A minibinder against the outer membrane protein assembly factor BamE

The surface of BamE covered by this binder consisted of neighbouring strands, their adjoining loops and a short helix. It mixed aromatic and aliphatic side chains with charged groups and exposed backbone. The binder, 73 residues long, lay across it with its first and third helices.

Target sequence: MRRMLALVLLGSLAACAGYRGGGLTPGQATLEQVLATMGPPATQWSDPDGSRRLAYPRGPMGVATFMVDIAPDGRLVRIEDVMVMSTFAKITAGMNTEEVLRVLGPPVAGWTSHYSLRDELVWGWRYCDDWNQLARFFVLFDASRRTVRSTMSLRESQAGYLNDDGGSNWCSR

Starting binder sequence: DDDKDELVEELLEIILEFLKKYKRGELNMTKDELTKLLSSITRKRAAKNKNLSPQTKYDIRFYMRVRIRKFLQ

Computed backbone of the complex, before any changes:
């Protein structure tokens, strides 16, 4: 019983580090160590120069998306939470869906909407705004062309979502 | 989904007339007051729809709020 409790506690700590990439040092950690710690990414890109980018979205139950860049030699370059306004500002009209995915990672799947009569596809991500309030970042695409038309941020409290108070804890850390 | 698209088009038709009047200076209200009015209309009209799930109705309310904000920018 005591050995099982110790293994459970050690496993729990490793799982928490795995979600944020804790213990992975840029320039030292390898791709193999990233995958062992964080598990398989939700999606990834392999570039012609041998570099890779891996996406670890944590929404909607979390407010982060960790993007992991791997150098051509297989070493970790950075782990970055891209759910911030400075990253959202990179999303501009005319970008295609794949370019947006590479910047922000996959959207919250359950928040994807298609409005056929408007020819509009909407993707959403959850984040904490500069006042530590839950917000959503939306990208609106021309659905037929698969290009960005516009973006918009909305605080969840202003959109009338009731009984969704779990996100306040995520932003108030 | 035909019901989702139909509700959105109905809401846009209603809301666009208000937004056009505002842009022409024919409404005596602030952007915030107009936004609250149009959001209320959206919520009430969506609540009358019995064919769509509560989650889809909330998604439509977000979408309409985005469209209103963009028009008023």
């Amino acid at each position: 019983m005591r050995r099982m409790l110790a293994l459970v506690l050690l496993g729990s700590l490793a799982a928490c580090a795995g979600y944020r990439g804790g213990g992975l040092t840029p320039g030292q950690a390898t791709l193999e160590q990233v995958l062992a710690t964080m598990g398989p990414p939700a999606t990834q890109w392999s570039d012609p120069d041998g570099s890779r980018r891996l996406a670890y979205p944590r929404g909607p139950m979390g407010v982060a998306t960790f993007m992991v860049d791997i150098a051509p030699d297989g070493r970790l370059v950075r782990i970055e939470d891209v759910m911030v306004m400075s990253t959202f500002a990179k999303i501009t009209a005319g970008m295609n869906t794949e370019e947006v995915l590479r910047v922000l990672g996959p959207p919250v799947a359950g928040w994807t909407s298609h409005y056929s009569l408007r020819d509009e596809l909407v993707w959403g991500w959850r984040y904490c705004d500069d006042w530590n309030q839950l917000a959503r970042f939306f990208v609106l695409f021309d659905a037929s062309r698969r290009t960005v038309r516009s973006t918009m941020s909305l605080r969840e409290s202003q959109a009338g979502y009731l009984n969704d108070d779990g996100g306040s804890n995520w932003c108030s850390r | 989904d035909d019901d989702k698209d139909e509700l959105v088009e109905e809401l846009l038709e209603i809301i666009l007339e208000f937004l056009k009047k505002y842009k022409r200076g024919e409404l005596n209200m602030t952007k915030d007051e107009l936004t609250k009015l149009l959001s209320s209309i959206t919520r009430k009209r969506a609540a009358k729809n019995k064919n769509l799930s509560p989650q889809t109705k909330y998604d439509i309310r977000f979408y309409m709020r985005v469209r209103i904000r963009k028009f008023l920018q």

Every structure and outcome here reflects a computational prediction of the interface, and none was measured in a laboratory. Each candidate was made from the parent, the best design up to that point, and compared with it. All mutations were in the binder, and all residues numbered above 100 belong to the target.

At the start, helix 1 of the binder ran along H114 to R118. Helix 3 covered V122, F138, L140, M152 and L154, with polar contacts around them that included a salt bridge from R67 to E120.

1. Y63R was predicted to impair binding severely. The parent's tyrosine, in helix 3, rested against Y115 and V122 and hydrogen-bonded to E120, whereas the candidate had no reliable placement on the target. Arginine might in principle have paired with E120, but a flexible, charged chain was probably a poor substitute for a ring between nonpolar neighbours.

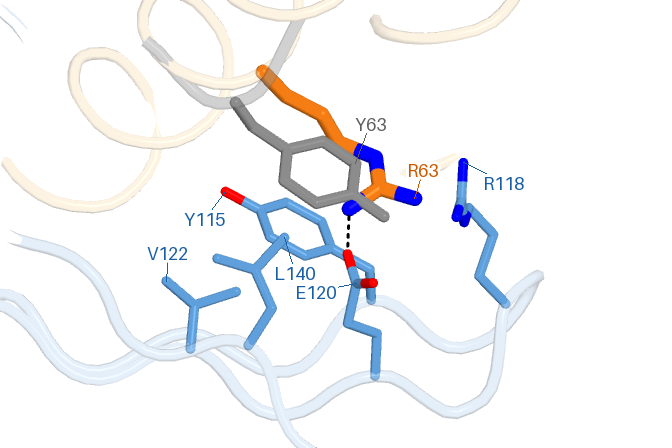
Y63R near Y115, E120 and V122, with the old side chain gray, the new one orange and target residues blue. The close-ups each come from a single predicted structure, whose polar contacts are dashed; the description keeps to bonds found in a majority of the models.

2. Y58Q+Y63R+Q73E ranked far worse, again without a dependable bound arrangement. Y58 in helix 3 had leaned on Y161, while the terminal Q73 only grazed M152. Y63R had been damaging enough alone, so the result said little about the other mutations except that they did not rescue it.

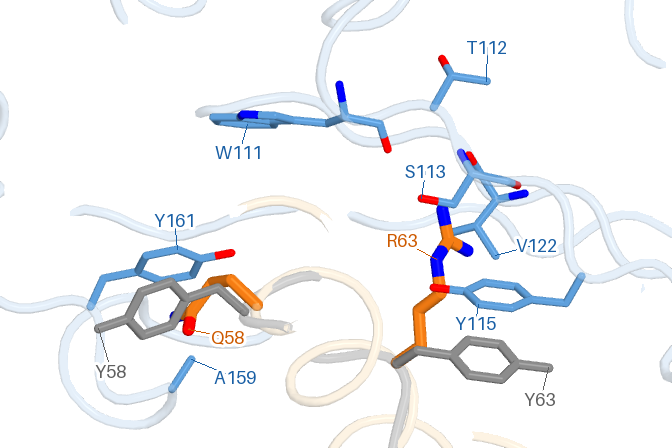
Y63R and Y58Q laid onto the parent's pose, near Y115, V122 and Y161.

3. K4Y+R61S+Y63H was expected to hurt greatly, and its position on BamE was uncertain. In the parent, K4 touched Y115 and hydrogen-bonded to the H114 backbone, while R61 had no consistent partner. Histidine kept a ring at position 63, though a smaller and more polar one. That may have suited Y115 and V122 poorly, but the mutations could not be judged separately.

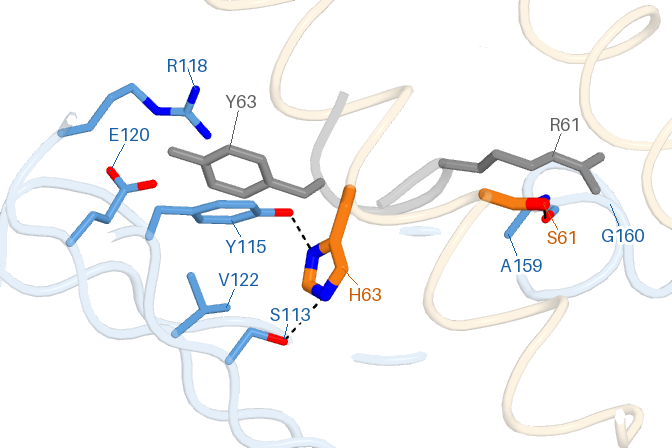
Y63H and R61S, with Y115, E120, V122, A159 and G160.

4. L16Y was predicted to improve binding, and the candidate became the parent. Neither the leucine nor the tyrosine at this helix 1 position touched the target consistently in these models, so the contacts did not explain the gain.

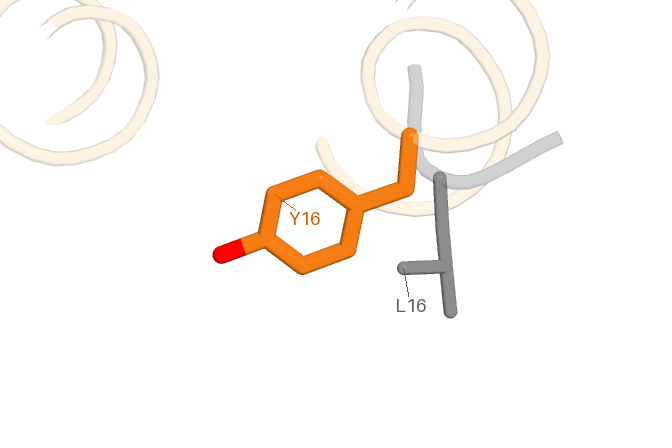
L16Y, with no target residue near enough to be drawn.

5. L12E+R67K+Q73R was predicted to destabilize the complex markedly. L12 had lain against R118, and E12 formed a salt bridge with it while touching L117. However, the binder's E9 lost its own bridge to R118, and D5 lost contact with L117. K67 preserved the pairing with E120, and R73 merely brushed T151 and M152. The new ion pair thus seemed to replace an existing one at the cost of a hydrophobic side chain, although no single mutation could be blamed.

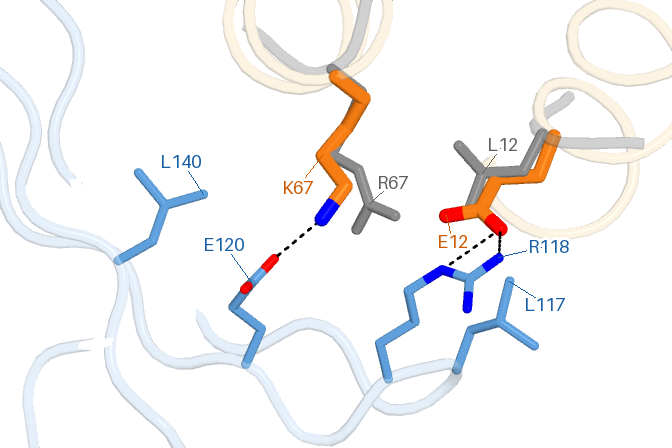
R67K and L12E beside L117, R118, E120 and L140.

6. L12D+R61N+R65H+R67D ranked far below the parent and could not be placed with confidence. L12 had contacted R118, R61 had skimmed G160, and R65 had lain along L154 and A159 while hydrogen-bonding to the Q158 backbone. Aspartate at 67 removed a positive charge from beside R118, but it also turned the partner of E120 into a like charge. That repulsion was one of several plausible causes.

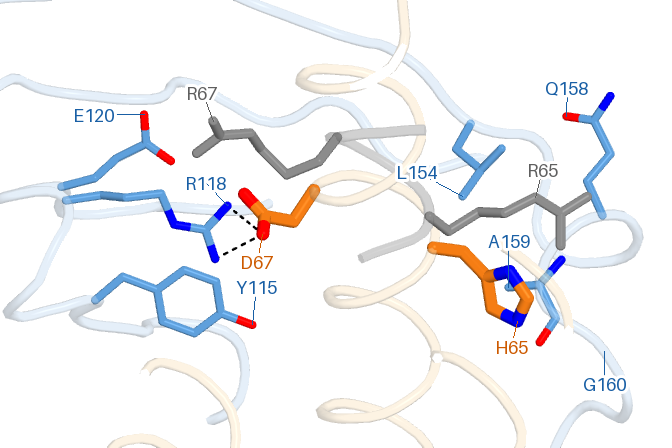
R65H and R67D, with R118, E120, L154, Q158 and A159.

7. F62M was predicted to be helpful and was carried forward. Phenylalanine at this helix 3 position had met R136, F138 and Y161. Methionine kept R136 and F138 but exchanged Y161 for L154 and A159. The site apparently did not need an aromatic ring, and a slimmer nonpolar side chain may have fitted it more easily.

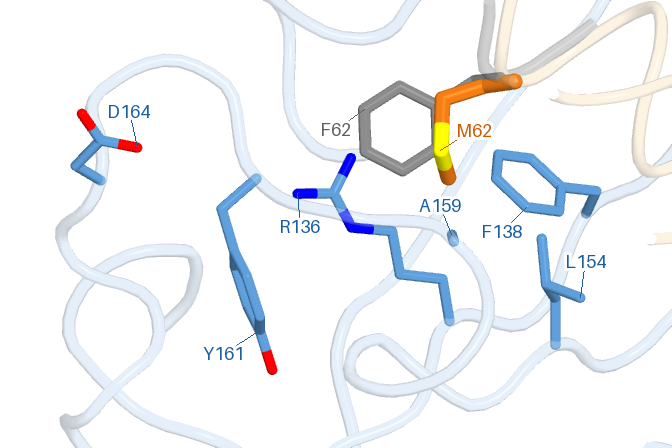
F62M among R136, F138, L154, A159 and Y161.

8. D5K+Y58F+V66A ranked better and became the next parent. In helix 1, D5 had engaged S116 and L117, whereas K5 took over the former contacts of K4 with Y115 and the H114 backbone. K4 now hydrogen-bonded to the G110 backbone, and E9 left L117 for Y115 and the S116 backbone. In helix 3, F58 gave up the tyrosine's hydrogen bond to G160 and its contact with Y161, keeping L162 and adding R136, E156 and A159. A66 retained F138, M152 and L154 but no longer reached L140. The binder appeared to have settled differently, a benefit attributable only to the set.

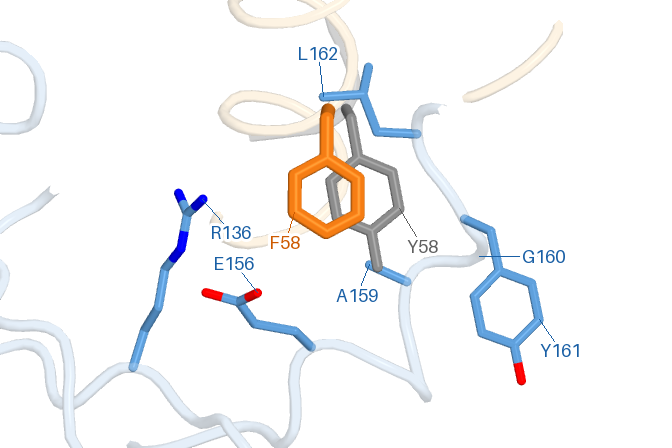
Y58F, with the old binder laid onto the new pose, near R136, E156, A159, G160, Y161 and L162.

9. I15F left the ranking essentially unchanged and was not kept. Neither side chain at this helix 1 position made steady contact with BamE, so the added ring seemed to have nothing to engage. Elsewhere, R67 lost its contact with L140.

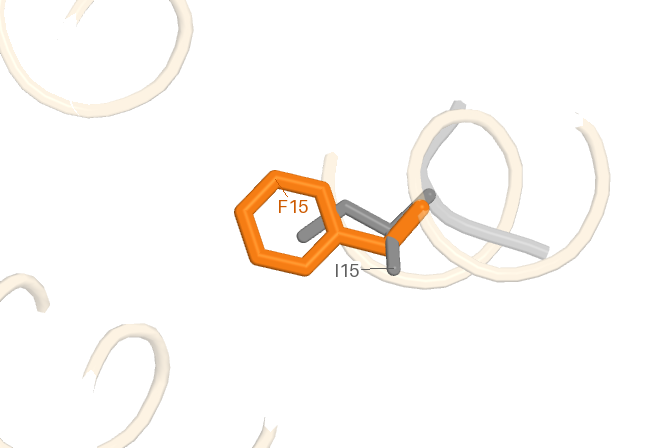
I15F, with no target residue within drawing distance.

10. K70H was predicted to be harmless but no improvement, so the parent stood. Near the end of helix 3, lysine had hydrogen-bonded to the T151 backbone, and histidine bonded to S150 instead. Both lay against M152. Meanwhile M62 gained R155 and F58 lost L162. One polar contact had apparently been traded for another of similar worth.

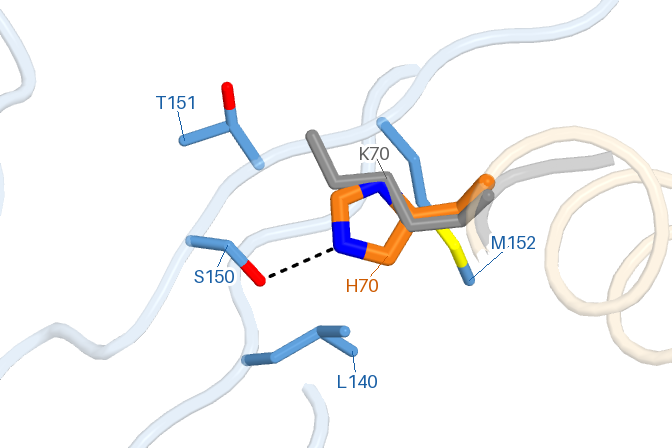
K70H beside S150, T151 and M152.

11. Y16F was expected neither to help nor to hurt, and tyrosine stayed. In the current parent, Y16 did reach the target, resting on L117 and R118 and hydrogen-bonding to the latter. Phenylalanine preserved the packing without that bond, while R69 gained a hydrogen bond to Q158. The hydroxyl therefore looked dispensable.

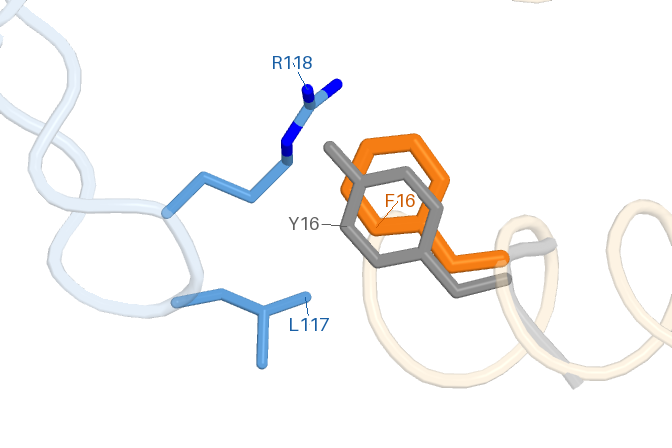
Y16F against L117 and R118.

12. R67Y ranked about level with the parent and was not adopted. The arginine had formed a salt bridge with E120 but sat close to the positive R118. Tyrosine removed both the attraction and the repulsion, hydrogen-bonded to R118, and kept the contacts with L140 and M152. These effects may have roughly cancelled.

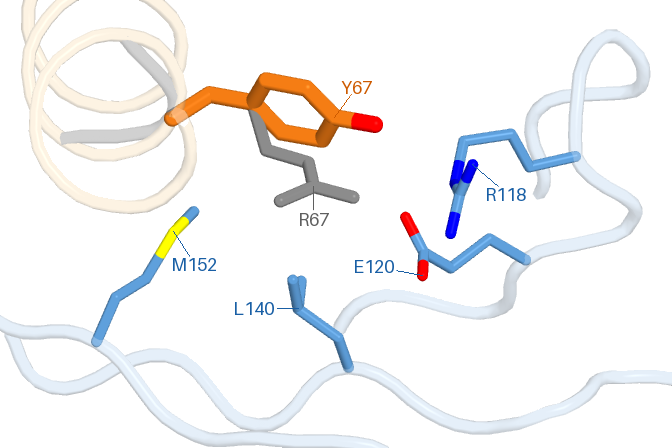
R67Y with R118, E120, L140 and M152.

13. M62V+Y63F+R67Y+K70H was predicted to stabilize the complex, and all its mutations passed into the new parent. V62 kept R136, L154 and A159, exchanging E156 for F138. Y63 had by now no hydrogen bond to E120, and F63 retained its contacts with Y115, V122 and M152 while adding F138. Y67 again bonded to R118 and H70 to S150. Elsewhere, F71 reached L140 and R69 bonded to Q158, although E9 lost a bond to the L117 backbone and F58 left R136. Since R67Y and K70H had each been neutral, closer nonpolar packing at 62 and 63 was a likely source of the gain, but the mutations may have acted together.

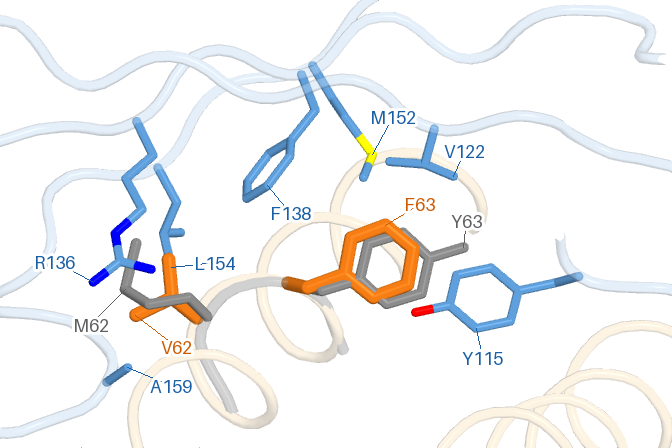
Y63F and M62V among Y115, V122, R136, F138, M152, L154 and A159.

14. K5W was predicted to be harmful. The lysine had lain along Y115 and hydrogen-bonded to the H114 backbone. Tryptophan touched T112, S113 and H114 but made neither of those original interactions. Although Y67 gained L140, E9 lost packing with S116, Y16 with L117 and V62 with L154, suggesting that the bulky ring disturbed the fit well beyond its own site.

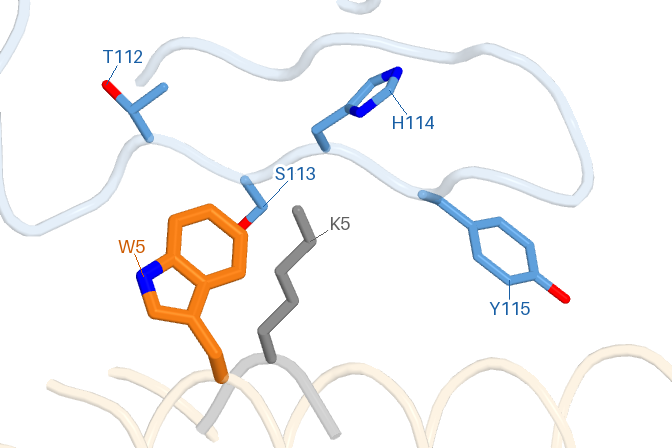
K5W near T112, S113, H114 and Y115.

15. K5R+D59E+A66Y+F71Y was expected to hurt badly, and no convincing complex emerged. Besides altering K5, it lengthened D59, which had hydrogen-bonded to W111 and paired with R136. It also added a hydroxyl to F71, the neighbour of R118 and L140, and put a large ring where A66 sat against F138 and M152. Crowding at 66 was a reasonable suspect, though it was not tested alone.

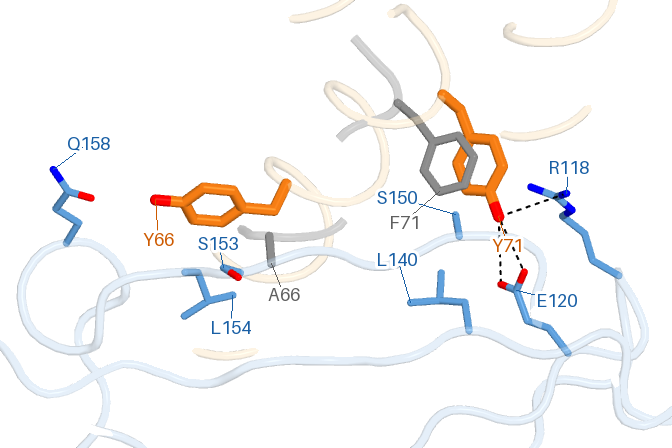
A66Y and F71Y, with R118, L140, S150, S153 and L154.

16. L12N was predicted to impair binding sharply. Like the leucine, asparagine touched Y115, and the binder's backbone at positions 12 and 13 even gained hydrogen bonds to that residue. A66 also picked up L154. Yet K5 and V8 both came away from Y115, and K5 lost its bond to H114. A nonpolar side chain at 12 probably kept helix 1 seated, consistent with the poor showing of the candidates carrying glutamate or aspartate there.

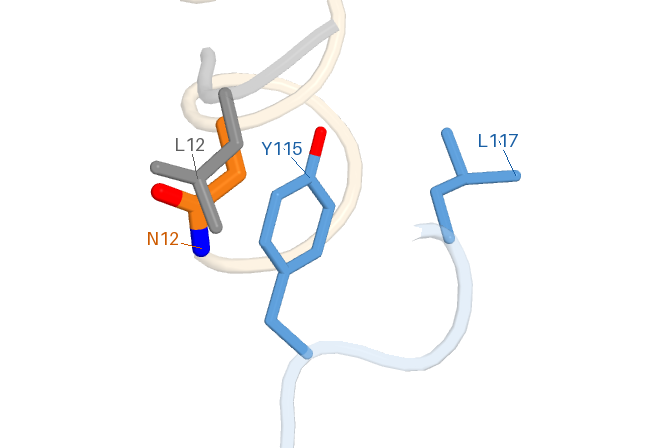
L12N beside Y115 and L117.

17. E9S+Y16N+A66M+R69L ranked much worse. S9 made none of the glutamate's contacts with Y115 and S116, N16 kept L117 but lost R118, and K5 detached from H114 and Y115. In helix 3, M66 added L140 and L69 met M152, but the arginine's hydrogen bonds to Q158 and the S153 backbone disappeared. The extra nonpolar contact apparently could not offset the lost polar bonds and a loosened helix 1, though individual shares remained unknown.

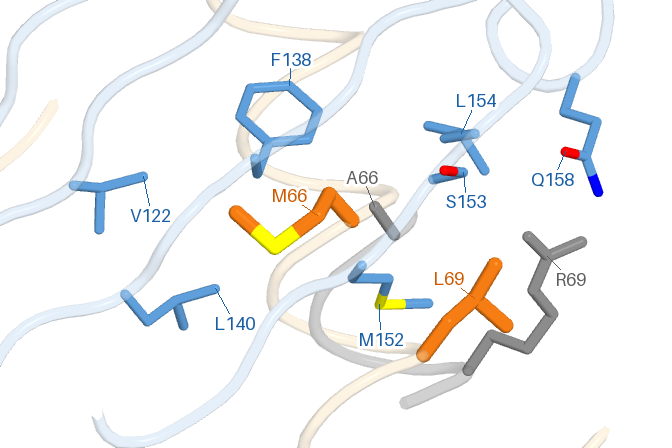
A66M and R69L, with F138, L140, M152, S153, L154 and Q158.

The best design overall was candidate 13, which differed from the start by D5K+L16Y+Y58F+F62V+Y63F+A66's replacement of valine (V66A)+R67Y+K70H. It ranked far better than the starting binder, and its interface was predicted with confidence.

Final binder sequence: DDDKKELVEELLEIIYEFLKKYKRGELNMTKDELTKLLSSITRKRAAKNKNLSPQTKFDIRVFMRAYIRHFLQ

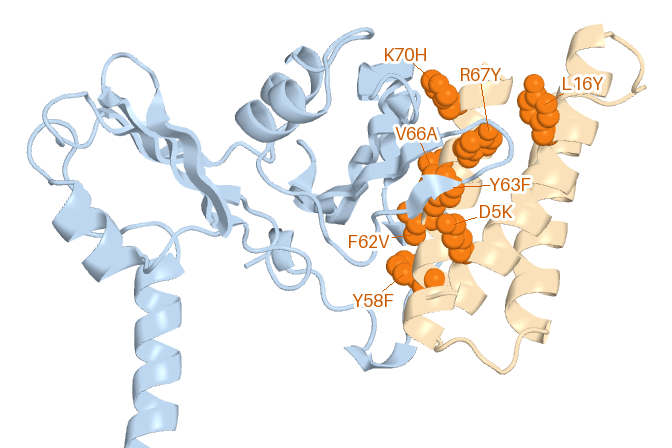
The final complex, with the target pale blue, the binder pale orange and side chains that differ from the start as orange spheres.

The predictions favored a binder with a nonpolar centre on helix 3: phenylalanine or tyrosine at 63 against Y115 and V122, methionine or valine at 62 against F138 and L154, and a small residue at 66 over F138 and M152. F58 and F71 flanked this centre. Around it, the best design placed D59 against W111 and R136, and R65 and R69 within hydrogen-bonding reach of Q158, although these were never varied alone. Position 67 accepted arginine or tyrosine, and position 70 lysine or histidine.

On helix 1, the predictions favored leucine at 12 and an aromatic ring at 16, with K5, V8 and E9 gathered around Y115, and K5 and E9 bonding to the adjacent target backbone. They argued against arginine at 63, tryptophan at 5 and a polar residue at 12, even when it brought new hydrogen bonds or a salt bridge. On the weaker evidence of combined mutations, they also discouraged histidine at 63, bulk at 66 and a negative charge at 67 facing E120.